# Reading a nanobody interface on a bacterial monooxygenase

Target, an antibiotic biosynthesis monooxygenase from an Acidobacteriota bacterium (possibly a single domain): MKDEPNIARLWTGQTTHQEAEAYYRHVREKVIPKLKEIEGHKAAYVLCRPIGERIEFLVMTVWDSMTSIRKFAGAEAERAVVAPEAKAVLFSFDEFVRHYEILS

Starting nanobody: QVQLQESGGGLVEAGGSLRLSCLGSGLLSSFDYMGWFRQAPGKEREFVASIRWSDGSTNYADSVKGRFTISRDNAKNTVYLQMSSLKPEDTAVYYCAGFKIKSPAVWGQGTQVTVSS

A model of the two together, with the target as the first chain:
């Protein structure tokens, strides 16, 4: 029997160019440390690219199961968890995330 | 910390052209990308154009596409904004900015561009 795959949780949001550093600092200093305290959390990757007048961030977190994700996100796991500090610097963001099985 | 200084602003008639320059006190290549922004009185600062230092790819606000060109000159450590077909609506203080996502943005002092009808 093979092991169950880890789960990737993907969220995107955009900032203005002026707010991009503040958003990344929030994620680095507040979000990632909190995730590391949750059993079953495996990794976090913060990706970015400029798109026209905005910077798009893609935050991918890796978990050992949906059960572990629900410890973070609650029963409605597909709903994004966005702190007030993040909302203050985000231009727009996903209200719902997508979960993927990691096959390789 | 790199400091940025804009130049080339001034008064120009509608339909005219100006070239703005942005010079750094240190290597501009230390930024991931650079941009031009502008602020008219009573308005928020808005994006005009950006250029990624590594590959030279550019982005423009819709209001300036086809009229403005951002470019770089590595040898002169300078970023330019070539503005043509200027309109009174382009009147603003123009700012150069350097961005590195993990650090606060660096802004120049601004240069005034005034387009008369």
């Amino acid at each position: 029997m093979k092991d169950e795959p880890n789960i990737a949780r993907l969220w995107t949001g955009q900032t203005t160019h002026q707010e991009a550093e503040a958003y990344y600092r929030h994620v680095r200093e507040k979000v990632i440390p909190k995730l590391k305290e949750i059993e079953g959390h495996k990794a976090a990757y913060v990706l970015c690219r400029p798109i026209g007048e905005r910077i798009e961030f893609l935050v991918m977190t890796v978990w050992d199961s949906m059960t572990s994700i629900r410890k973070f996100a609650g029963a409605e796991a597909e709903r994004a968890v966005v702190a007030p500090e993040a909302k203050a610097v985000l231009f727009s963001f996903d209200e719902f995330v997508r979960h993927y099985e990691i096959l390789s | 910390q790199v400091q940025l200084q804009e130049s080339g602003g001034g008064l120009v008639e509608a339909g005219g052209s100006l070239r703005l320059s942005c010079l750094g006190s240190g290597l501009l290549s230390s930024f991931d990308y650079m941009g031009w922004f502008r602020q008219a009185p009573g308005k928020e600062r808005e994006f005009v154009a950006s250029i990624r230092w590594s590959d030279g790819s550019t982005n423009y606000a819709d209001s300036v596409k086809g009229r403005f060109t951002i470019s770089r000159d590595n040898a002169k450590n300078t970023v330019y904004l070539q503005m043509s077909s200027l309109k009174p609506e382009d009147t603003a203080v123009y700012y150069c900015a350097g961005f590195k996502i993990k650090s606060p943005a660096v802004w120049g002092q601004g240069t005034q561009v005034t387009v008369s009808s």

The target's site combines helical residues (H17, Q18, A20, E21, Y24, R28), strand residues (C48 to I51, I55, F57) and a loop (G52, E53). Every structure and binding outcome here is predicted, not measured.

All substitutions are in the nanobody, numbered sequentially along its chain. Each mutant is built on and compared with the reference, the best design so far.

## CDR1 and CDR3 at the helix and strands

Problem: In CDR1, Y33 hydrogen-bonds to target H17 and lies against H17 and I55. In CDR3, K100 has no steady partner and K102 rests on target Y24. What do Y33W, K100D and K102R do together?

Solution: Predicted affinity rises, and this mutant becomes the reference. W33 keeps both neighbours but loses the hydrogen bond, D100 grazes target E21, and R102 stays on Y24. The broader indole and guanidinium groups may cover more surface, but no single substitution can be credited.

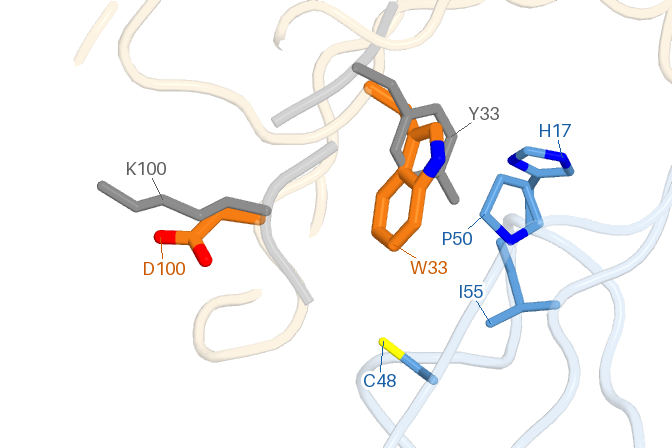
Y33W and K100D with target H17, C48, P50 and I55; old side chains are gray, new ones orange and target residues blue. Dashes in these pictures mark polar contacts in a single prediction; the text counts only contacts that most of the models share.

Problem: I101 in CDR3 nestles among target A20, Y24, C48 and F57. How does I101A fare?

Solution: It is predicted to impair binding. A101 reaches only F57, so in this setting a methyl group probably leaves the hydrophobic patch underfilled.

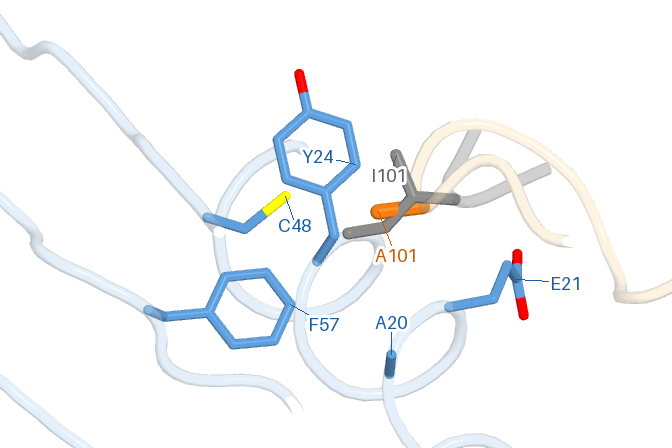
I101A with target A20, Y24, C48 and F57.

Problem: S103 in CDR3 only brushes target E21. What follows from S103L?

Solution: Predicted affinity is about the same, and the reference stands. Leucine also just skims E21, apparently finding little use for its hydrophobic bulk.

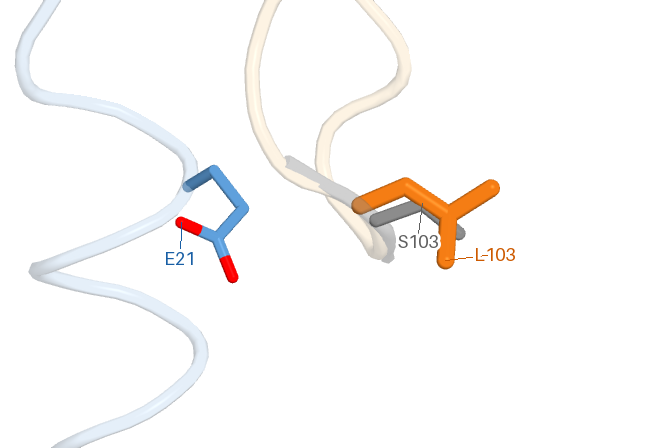
S103L with target E21.

Problem: W33 leans on target H17 and I55. What is the effect of W33N?

Solution: Predicted affinity falls. The mutant has no dependable docked position, suggesting that a small polar amide cannot replace the aromatic surface.

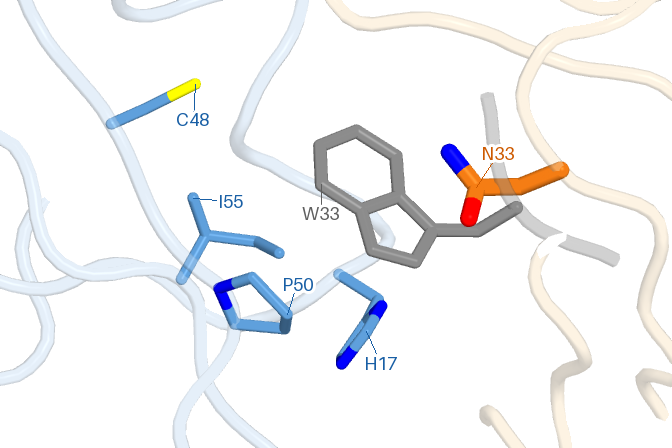
W33N with target H17, C48, P50 and I55.

Problem: F99 in CDR3 sits against target H17, while I101 meets A20, Y24, C48 and F57. What happens with F99Y plus I101A?

Solution: Predicted affinity is higher, making this the new reference. Y99 adds a hydrogen bond to H17, and A101 touches A20 and F57. The backbone of framework R45 gains a hydrogen bond to target Q18, while nanobody W33 loses H17 and W107 loses Q18. Since I101A alone is unfavorable, F99Y probably drives the gain, though it is never tested with isoleucine retained.

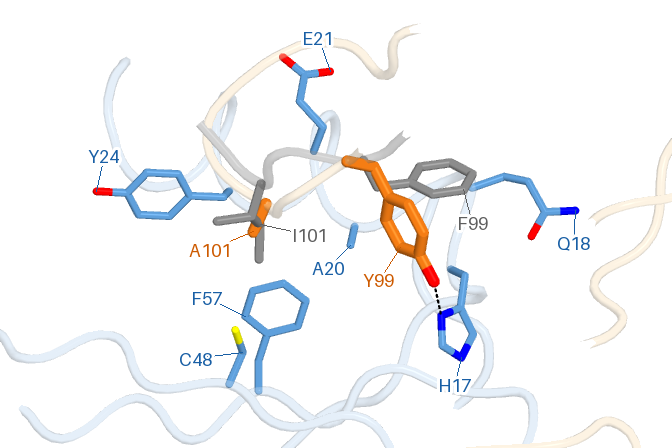
F99Y and I101A with target H17, Q18, A20, Y24 and F57.

## CDR2 and CDR3 around H17, E21 and G52

Problem: N59 in CDR2 contacts target P50 and G52, hydrogen-bonding to the G52 backbone. P104 in CDR3 rests on target E21. How do N59T and P104F affect binding?

Solution: Predicted affinity falls sharply, and the model cannot place the nanobody reliably. Threonine may be too short for the hydrogen bond, or losing proline may loosen CDR3.

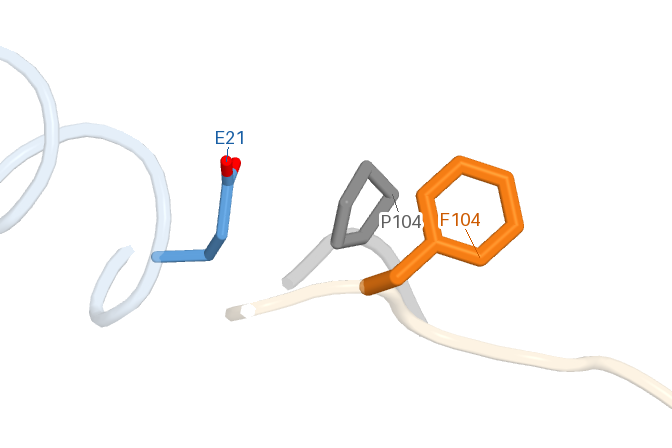
P104F, overlaid on the reference pose, with target E21.

Problem: S50 in CDR2 grazes target H17, Y99 contacts and hydrogen-bonds to it, and S103 brushes E21. What comes of S50N, Y99E and S103T?

Solution: The combination is predicted to impair binding severely, with no trustworthy complex. Exchanging the ring at 99 for a carboxylate is a plausible cause, though not an isolated one.

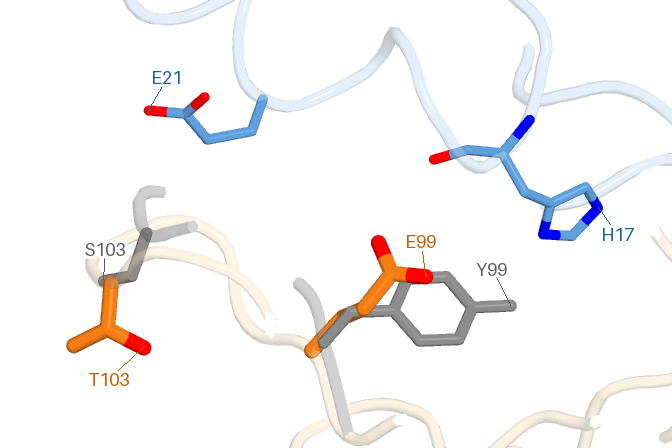
Y99E and S103T, overlaid on the reference pose, with target H17 and E21.

Problem: With Y99 bonded to target H17 and S103 skimming E21, what do Y99V and S103A do?

Solution: Predicted affinity is far lower, and the docking is uncertain. Valine has neither tyrosine's reach nor its hydroxyl, which likely matters more than trimming S103.

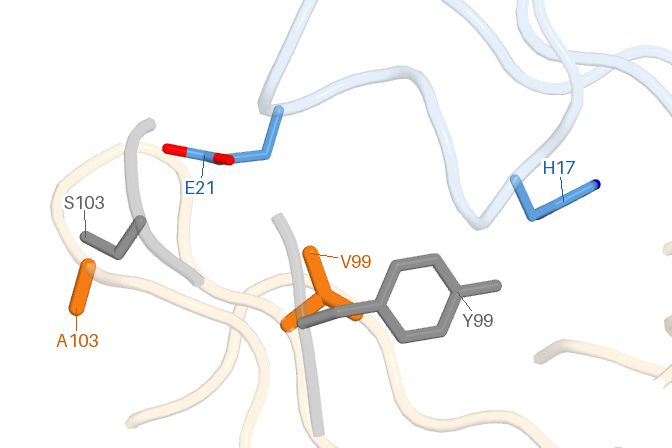
Y99V and S103A, overlaid on the reference pose, with target H17 and E21.

Problem: S103 makes only glancing contact with target E21. How does S103H compare?

Solution: It is predicted to improve binding, and H103 joins the reference. Histidine still only brushes E21, so the contacts do not explain the gain.

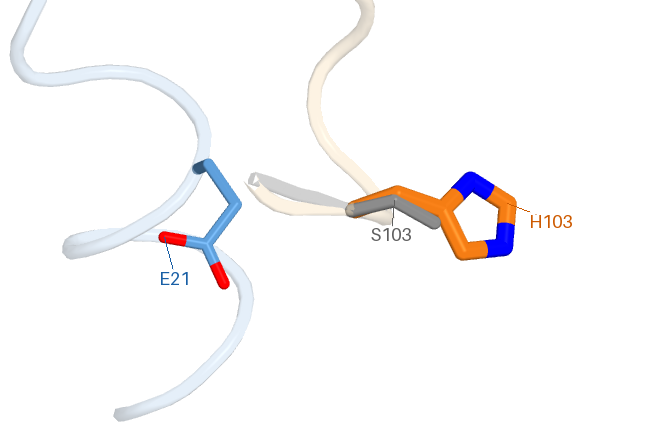
S103H with target E21.

Problem: N59 holds target P50 and G52, D100 grazes E21, and P104 lies against E21. What results from N59G, D100F and P104L?

Solution: Predicted affinity drops steeply, with no clear binding mode. Glycine cannot supply a side-chain hydrogen bond, and leucine lacks proline's backbone restraint. Either loss, or the new ring at 100, could be responsible.

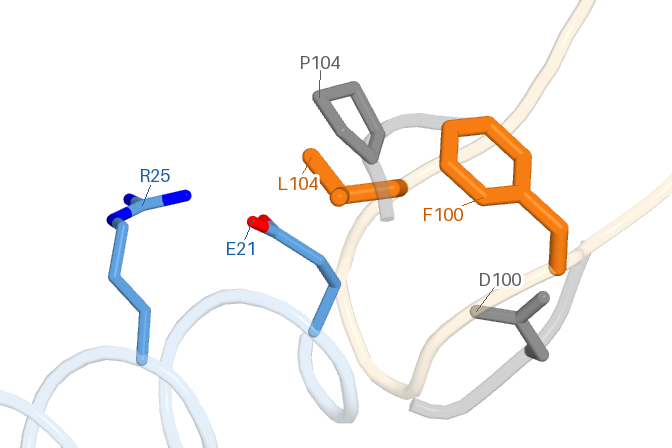
D100F and P104L, overlaid on the reference pose, with target E21 and R25.

Problem: N59 bonds to the backbone of target G52, and R102 lies on Y24. What about N59L with R102F?

Solution: This pair is predicted to impair binding greatly, leaving the placement unresolved. Leucine resembles asparagine in size but has no side-chain donor, and phenylalanine removes a possible cation–π pairing with Y24. Both may contribute.

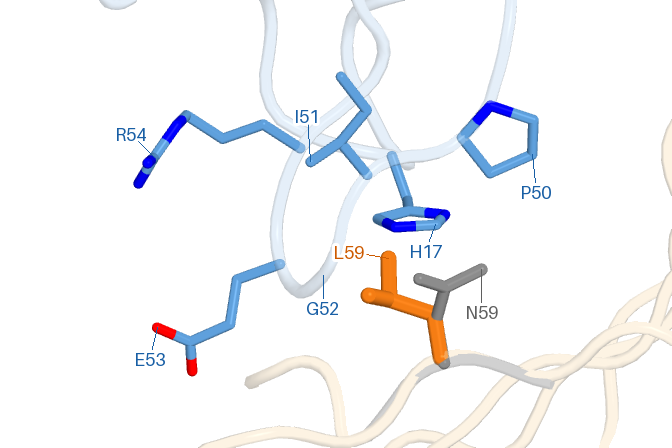
N59L, overlaid on the reference pose, with target P50, I51, G52 and E53.

## Position 101 and the hydrophobic patch

Problem: S50 lightly touches target H17, and A101 sits against A20 and F57. How does the mutant with S50D and A101K fare?

Solution: Its predicted affinity is much lower, and no convincing complex forms. Both substitutions bring charge to the interface, and lysine seems particularly ill suited to the nonpolar patch.

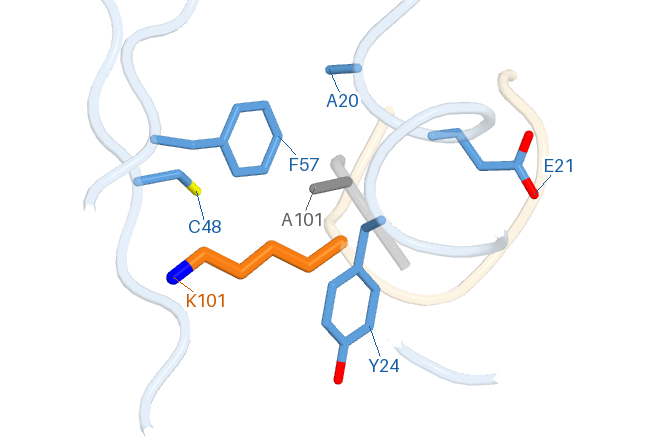
A101K, overlaid on the reference pose, with target A20, Y24, C48 and F57.

Problem: S50 and Y99 both meet target H17, while A101 meets A20 and F57. What do S50Y, Y99W and A101S do?

Solution: Predicted affinity falls a long way, and the orientation is in doubt. The larger rings may crowd H17, while serine puts a hydroxyl against nonpolar neighbours.

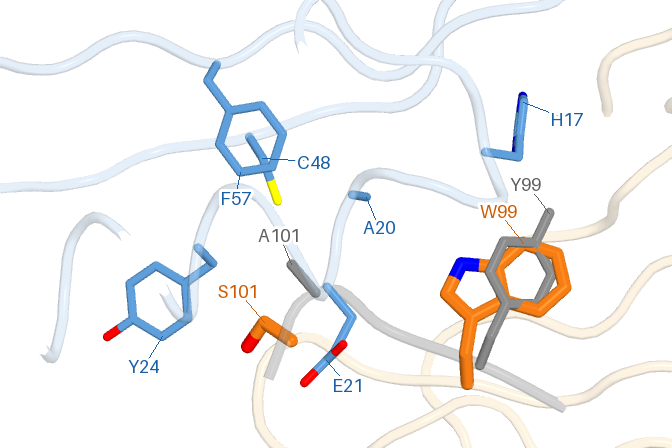
Y99W and A101S, overlaid on the reference pose, with target H17, A20 and F57.

Problem: A101 touches target A20 and F57, and R102 touches Y24. What is the effect of A101V and R102M?

Solution: Binding is predicted to be heavily impaired, with no reliable geometry. Isoleucine fits at 101 in earlier designs, so size alone is a weak explanation. The arginine may be missed, or the room at 101 may have changed with Y99.

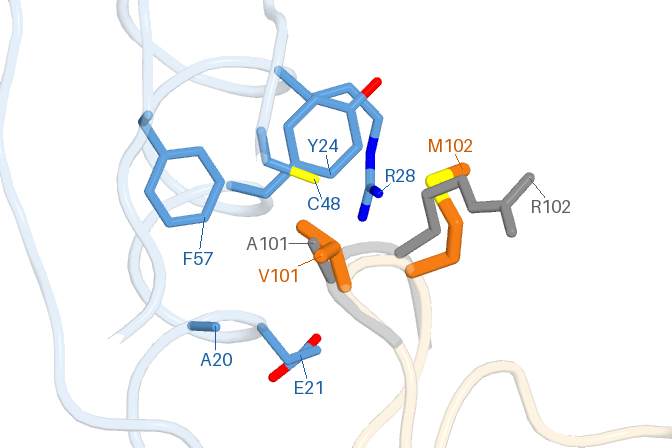
A101V and R102M with target A20, Y24, R28 and F57.

## The P50 segment and the helix face

Problem: R52 in CDR2 skims target R49 and P50, and Y99 hydrogen-bonds to H17. What follows from R52L and Y99A?

Solution: Predicted affinity is far lower, and the nanobody finds no well-defined seat. Losing the tyrosine is the likelier cause, given how slight the R52 contacts are.

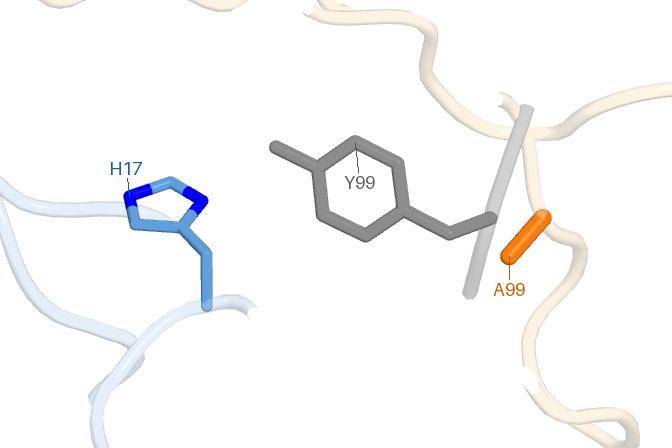
Y99A, overlaid on the reference pose, with target H17.

Problem: N59 engages target P50 and G52, H103 brushes E21, and P104 rests on E21. How do N59S, H103R and P104R fare?

Solution: Predicted affinity falls markedly, and the arrangement is uncertain. Arginine could in principle pair with E21, but any such benefit may be outweighed by shortening N59 or replacing the proline.

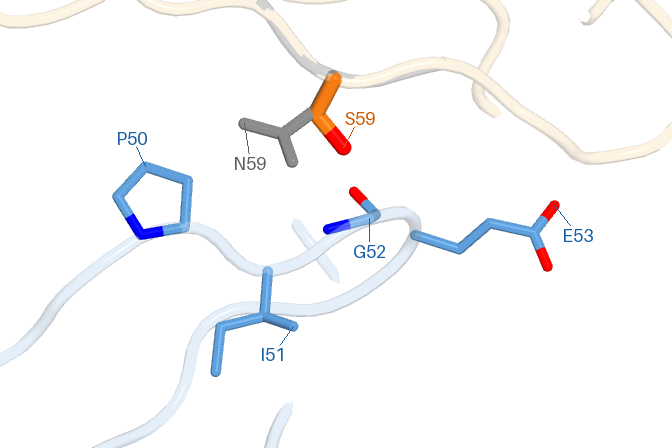
N59S, overlaid on the reference pose, with target P50, I51, G52 and E53.

## What this target wants

The best design is the S103H mutant, carrying Y33W, F99Y, K100D, I101A, K102R and S103H. Its interface is confidently modelled, and its predicted affinity is far higher than the starting nanobody's.

Final nanobody: QVQLQESGGGLVEAGGSLRLSCLGSGLLSSFDWMGWFRQAPGKEREFVASIRWSDGSTNYADSVKGRFTISRDNAKNTVYLQMSSLKPEDTAVYYCAGYDARHPAVWGQGTQVTVSS

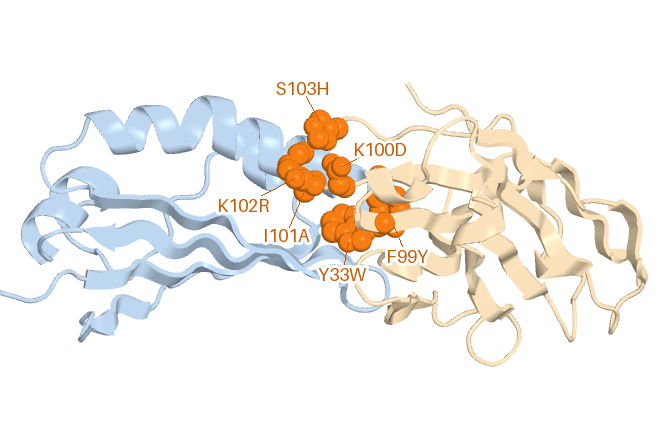
The whole final complex, with the target pale blue, the nanobody pale orange and side chains that differ from the start as orange spheres.

The predictions favor an aromatic residue at 33, where tryptophan finally covers target C48, P50 and I55, and tyrosine at 99 to contact and hydrogen-bond to H17. Position 101 suits a nonpolar side chain against A20 and F57, with alanine favored only alongside Y99. Histidine is preferred at 103, for unclear reasons.

They also favor keeping asparagine at 59 for the target's G52 backbone, arginine at 102 on Y24, and proline at 104 on E21. The framework contributes too: F37 and R45 meet target Q18, F37 and F47 meet H17, and F47 and A61 meet E53. Nanobody D62 lies near the like-charged E53, a possible repulsion that remains untested.

The changes to avoid are shrinking 33 to asparagine, replacing Y99, N59, R102 or P104, enlarging S50, and putting polar or charged groups at 101. Only the first is tested alone, so the rest are warnings drawn from combinations.